The target is a HotDog ACOT-type domain-containing protein from Euryarchaeota.

Target sequence: MSIMDTSAGMAASKFAHREFVTISVDALKFRKPAYQGDLIRTTAKVVWTSPRTAGLHVTSCRMSRSKWEGEEICSGFFFMVAIDDSMKPISIPQFTPNTEEEKLFWNLAKTARDAMK

Starting minibinder sequence: MKLSFKEKIAALFEIDRILRENKDLSPAARRRLIRRAERLMQELSEENEDPKEFDFWILPGLYQ

This is the structural model for those sequences.
Amino acid sequence: MSIMDTSAGMAASKFAHREFVTISVDALKFRKPAYQGDLIRTTAKVVWTSPRTAGLHVTSCRMSRSKWEGEEICSGFFFMVAIDDSMKPISIPQFTPNTEEEKLFWNLAKTARDAMK
Amino acid sequence: MKLSFKEKIAALFEIDRILRENKDLSPAARRRLIRRAERLMQELSEENEDPKEFDFWILPGLYQ
């Protein structure tokens, strides 16, 4: 969880140049356990935005000596709000989904976000 | 010297193996290996240049 949360915050900060805090996590899917000696790659991608909030799809993959492409072990959506030095929400850059994949993930994130309210 | 993607991954697995198999390493030797592994993980993370993505690479065993 904390690695995925950190990765989400770093991706949001890379995209928007703001400090972010996590407000919710949804749709975590655990596929396989991680083992001692595993190398873990966690990829966070901004897939949805609202005026002050970013939605991130986060995937953790196990890399092993016998498999160079990795195996997904966990994924989910993280929603994070941008804040100023006073912990007040502030605006972020918006992105518009253009490809079919971007539109798919935008709608998945929006559905997850709406279900939390 | 700049390692390739696969060479960085192989080096990380080798550092993990050395640390696991040599529990009696001096504190200085252990720190050097951990710092090298941390630099490699950072380099792998920085290779993703997509402005909407961030990679975080970690060997959890380093922190056991």

All structures and binding outcomes here are computational predictions, and none has been measured.

What does the mutation N48Y do to the starting binder?

Result: Predicted affinity is far lower. N48 sits in a binder loop, where its backbone hydrogen-bonds to target K14. With tyrosine there, the complex cannot be modelled reliably, so contacts cannot explain the loss. The starting design remains the baseline.

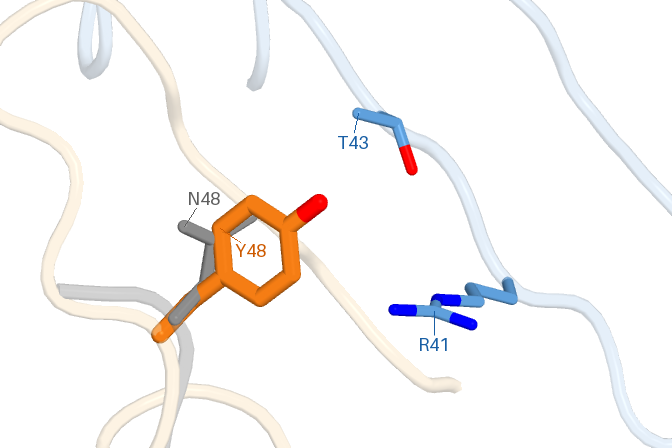
N48Y is shown near target R41 and T43, with the old side chain gray, the new one orange and target residues blue. Only one of the repeated predictions is pictured each time, with dashes for its possible hydrogen bonds; the discussion ignores those that don't recur across predictions.

How does F56L+L59I, in the binder's strand, compare with the baseline?

Result: Predicted affinity is about the same. Like F56, L56 touches target I3 and pairs its backbone with target T42, and it also reaches target T6 and S7. The backbone of binder F54 gains a hydrogen bond to target S7, but I59 only grazes target D38 and L39, whereas L59 rested against the latter. These hydrophobic swaps preserve the strand pairing, and neither is kept.

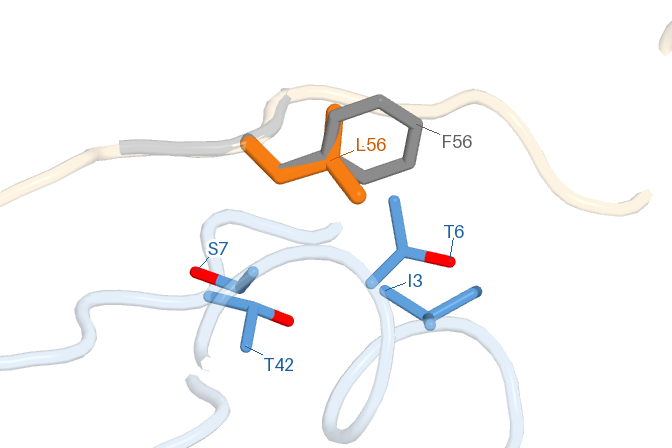
F56L is shown with target I3, T6, S7 and T42.

What happens when K52E reverses a charge in the binder's loop?

Result: The variant underperforms by a wide margin in silico. K52 lies against target F15 and F95, pairs its backbone with target V46 and forms a salt bridge with target E102. Glutamate keeps the V46 and F95 contacts and trades F15 for target K45, but it puts a negative charge beside E102. Repulsion is the likely cause, and K52 stays.

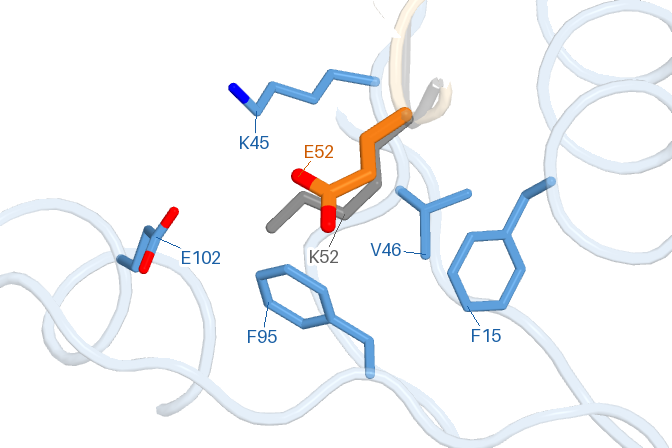
K52E is shown with target F15, K45, V46, F95 and E102.

How does the binder fare with F5P+F56H?

Result: Predicted affinity is higher, and this variant becomes the baseline. In the binder's first helix, F5 had no stable contact, while P5 leans on target W68. In the strand, H56 retains the contacts with target I3 and T42 and adds a hydrogen bond to target S7, which a phenylalanine ring cannot make. Binder K6 loosens from target W68, and binder I58 from target I3. Either new contact could help, but the two mutations' effects cannot be separated.

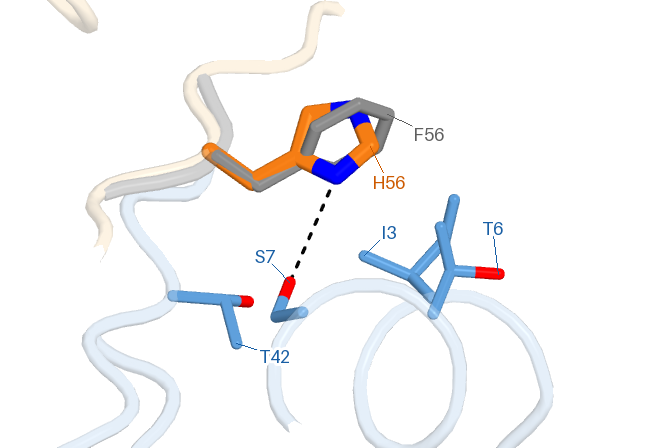
F56H is shown with target I3, T6, S7 and T42.

What is the effect of I9S in the binder's first helix?

Result: The variant underperforms the baseline in silico and is dropped. I9 spans target L39 and W68, whereas the small, polar serine reaches only W68. Binder K6 regains contact with that tryptophan, but this apparently does not make up for leaving the hydrophobic L39 less covered.

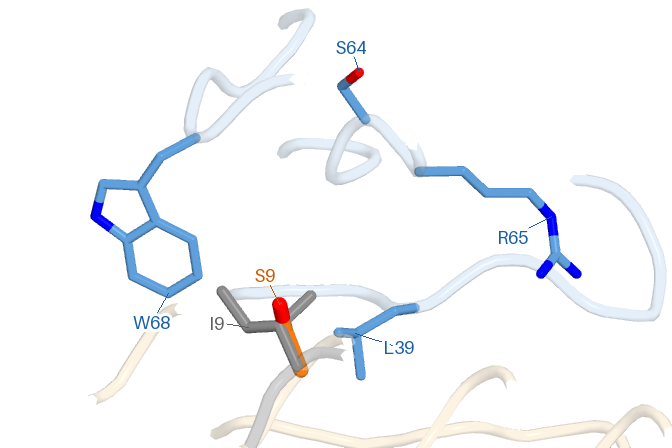
I9S is shown with target L39, S64, R65 and W68.

What follows from P60I, at the end of the binder's strand?

Result: It outperforms the baseline in silico and takes its place. P60 touched only target I40. I60 nestles against target Y35, Q36, D38 and I40 and forms backbone hydrogen bonds with target G37 and D38, while binder L59 shifts from target L39 to G37. Proline has no backbone NH to donate, so replacing it probably lets the strand pairing run further, with the branched side chain adding hydrophobic contact.

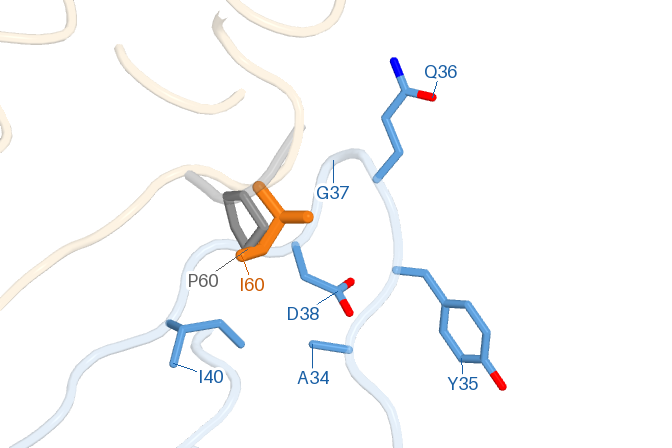
P60I is shown with target A34, Y35, Q36, G37, D38 and I40.

How does N48Y+W57L perform on this baseline?

Result: Predicted affinity falls sharply, and the baseline stands. Y48 lies against target W68, far from the former hydrogen bond to target K14. L57 keeps the tryptophan's contacts with target L39 and R41 but exchanges target M63 for W68. Binder P5, I9 and F13 each lose a contact, and binder M41 and L44 join the interface, suggesting a shifted binding mode. N48Y was already very costly alone, so the effect of W57L is unclear.

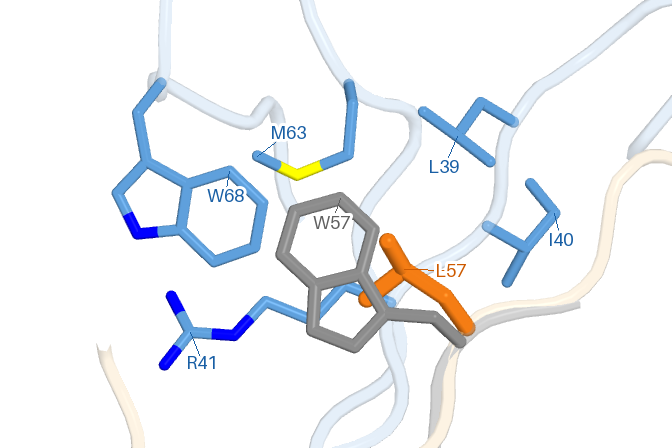
W57L is shown with target L39, I40, R41, M63 and W68.

Does the charge reversal K6E in the binder's first helix matter?

Result: Predicted affinity is essentially unchanged. K6 only brushes target W68, and E6 sits more firmly against it. Neither has a charged partner on the target, which may explain the indifference. The baseline keeps K6.

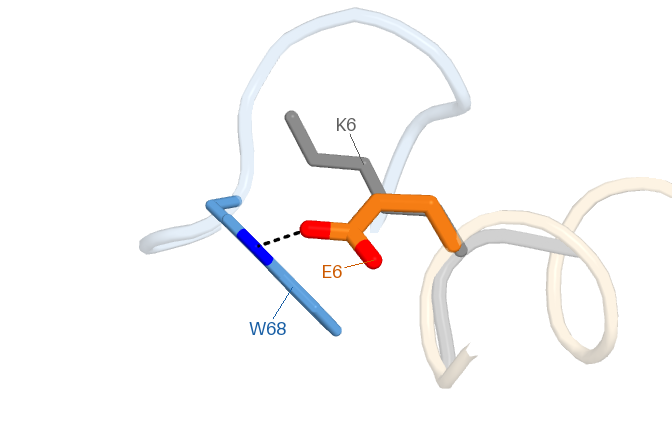
K6E is shown with target W68.

What does D50N do in the binder's loop?

Result: The variant matches the baseline in silico and is not adopted. Both aspartate and asparagine hydrogen-bond to target K14 through their backbone, so the side chain's charge seems to contribute little.

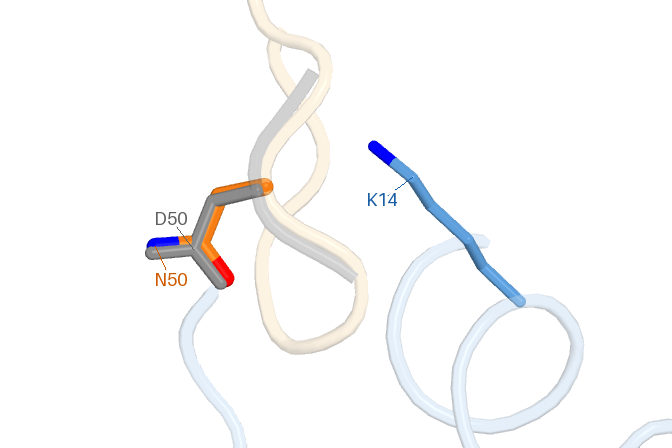
D50N is shown with target K14.

What comes of K6E+K52N?

Result: There is no clear change in predicted affinity, so the baseline holds. E6 makes no lasting target contact this time. N52 preserves the backbone pairing with target V46 and the contact with target F95, but gives up target F15 and the salt bridge to target E102. Those lysine contacts appear dispensable, at least in this pair.

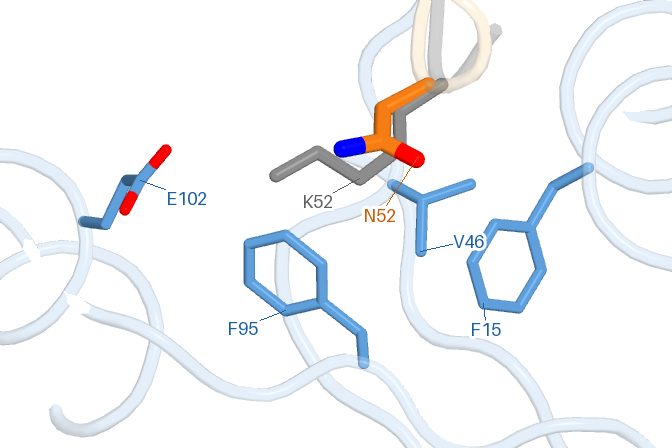
K52N is shown with target F15, V46, F95 and E102.

And what does K52N do alone?

Result: Predicted affinity again stays level, and K52 is retained. N52 still holds target V46 and F95, while binder L59 moves from target G37 back to L39. Since a neutral residue is tolerated, the large penalty for K52E probably came from placing a like charge near target E102 rather than from losing the salt bridge.

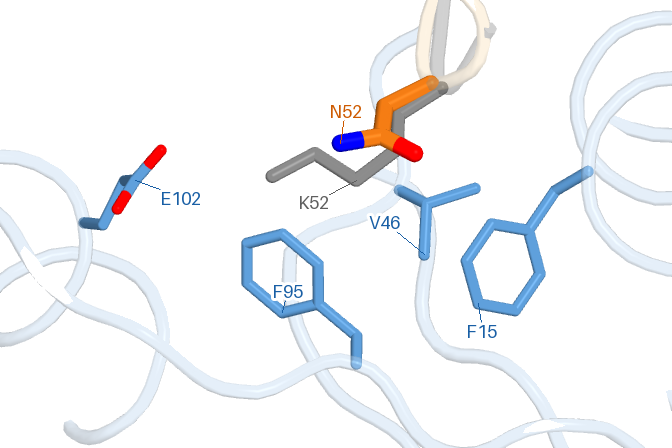
K52N is shown with target F15, V46, F95 and E102.

How does the binder respond to D50N+E53H, which replaces two acidic residues?

Result: It performs on a par with the baseline in silico, and neither mutation is kept. N50 and, at the start of the strand, H53 maintain the backbone hydrogen bonds to target K14. H53 still lies along target K45 but lacks the salt bridge that E53 made with it. Binder D55 also loses its bridge to target R41, while binder L59 gains contact with target L39. These charge pairs seem to matter little, perhaps because water competes for them.

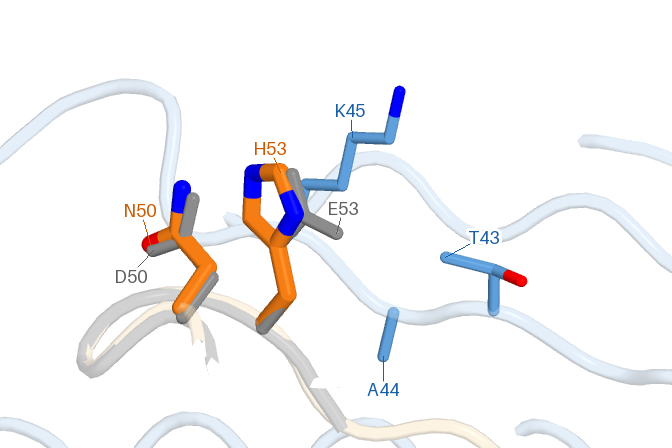
E53H, from D50N+E53H, is shown with target T43, A44 and K45.

What is the outcome of F13E+H56R?

Result: Predicted affinity hardly moves, leaving the baseline in place. In the binder's first helix, F13 covered target L39, S64 and R65; E13 contacts only R65 and hydrogen-bonds to its backbone. R56 keeps the backbone pairing with target T42 but loses target I3 and S7. The salt bridges of binder K52 and E53 disappear too, while binder I9 reaches target S64 and R65, and binder A10 meets target R65. The new helix contacts may offset the losses, and the histidine's hydrogen bond does not look essential.

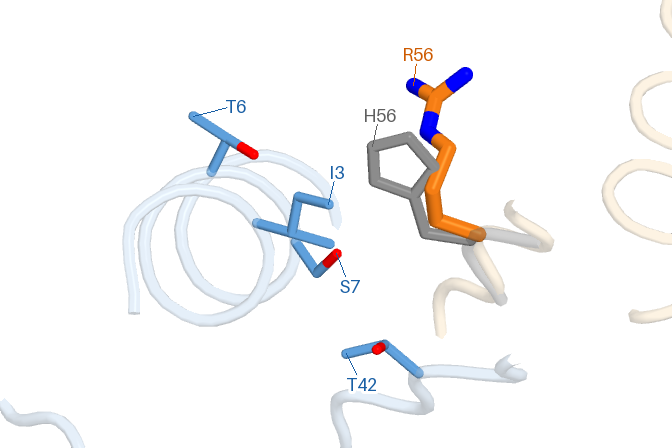
H56R is shown with target I3, T6, S7 and T42.

Does L19M, further along the binder's first helix, make a difference?

Result: The variant ties with the baseline in silico and is set aside. Neither leucine nor methionine has a persistent target contact, so this conservative swap has little opportunity to alter the interface.

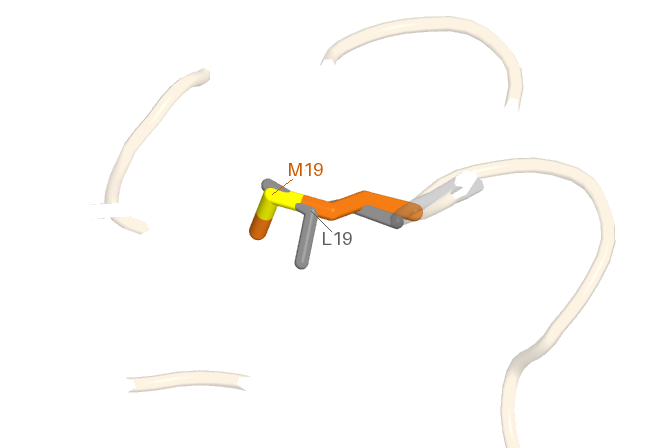
L19M is shown with no target residue close enough to be drawn.

What happens with L12K+I58N?

Result: Predicted affinity is much lower, and the baseline is unchanged. In the binder's first helix, L12 sat against target L39, which K12 scarcely reaches. In the strand, N58 preserves the backbone pairing with target I40 but lacks the isoleucine's contact with target I3. Both mutations put polar groups where hydrophobic side chains met, a plausible cause of the loss, though their shares are unknown.

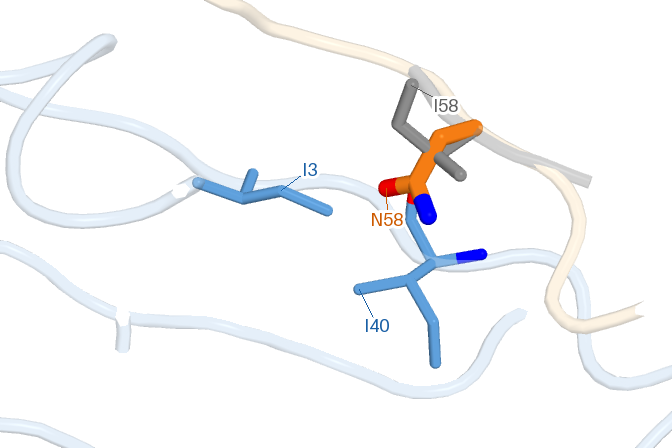
I58N is shown with target I3 and I40.

What does the larger ring of F54W do in the binder's strand?

Result: Predicted affinity is similar, so F54 stays. Phenylalanine rests on target helix residues M10 and A11 and pairs its backbone with target A44. Tryptophan does the same and also reaches target S7 and K14. There is evidently room for it, but the added contact brings no clear benefit.

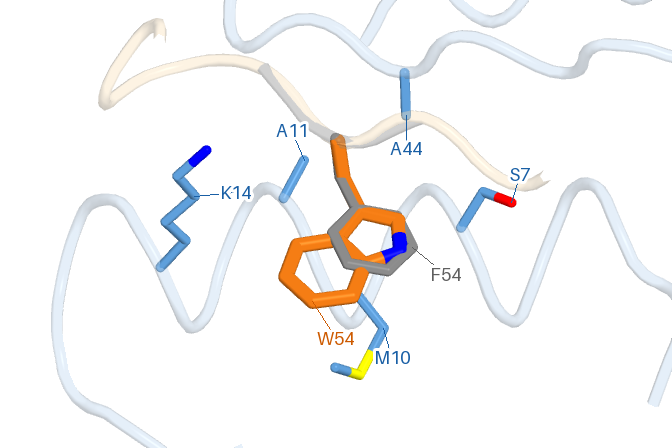
F54W is shown with target S7, M10, A11, K14 and A44.

The best design overall carries F5P+F56H+P60I. It far outperforms the starting binder in silico, and its interface is modelled with confidence.

Final minibinder sequence: MKLSPKEKIAALFEIDRILRENKDLSPAARRRLIRRAERLMQELSEENEDPKEFDHWILIGLYQ

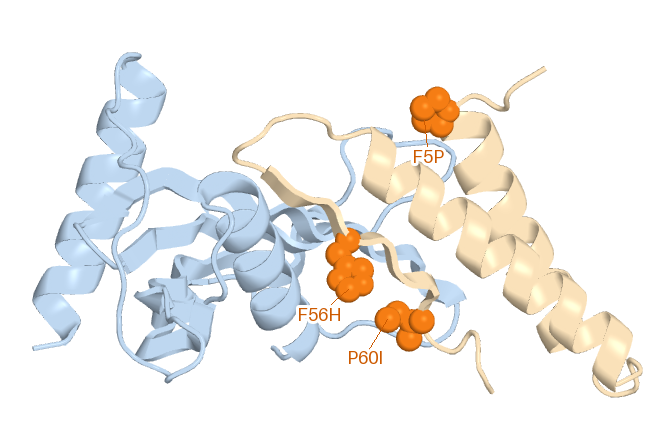
The whole final complex is shown with the target pale blue, the binder pale orange and the side chains that differ from the start as orange spheres.

Against this target, the predictions favor a binder whose backbone, from position 52 to 60, pairs with the target strand running from V46 back to G37. Isoleucine is preferred to proline at binder position 60, where it extends the pairing and meets target Y35 and I40. Along the binder's strand, an aromatic residue at 54 suits target M10 and A11, and isoleucine at 58 suits target I3. Position 56 accepts varied side chains, with histidine favored in combination with P5. Binder W57 covers target L39, R41 and M63, though its own contribution is not isolated.

The predictions also favor hydrophobic cover for target L39 and W68 from the binder's first helix, especially I9, with P5 and L12 alongside. Binder positions 6, 19, 50 and 53 tolerate the mutations tried, as does 13 when paired with H56R, and position 52 can be lysine or asparagine. The changes to avoid are glutamate at 52 beside target E102, tyrosine at 48, serine at 9, and polar replacements at 12 and 58 together.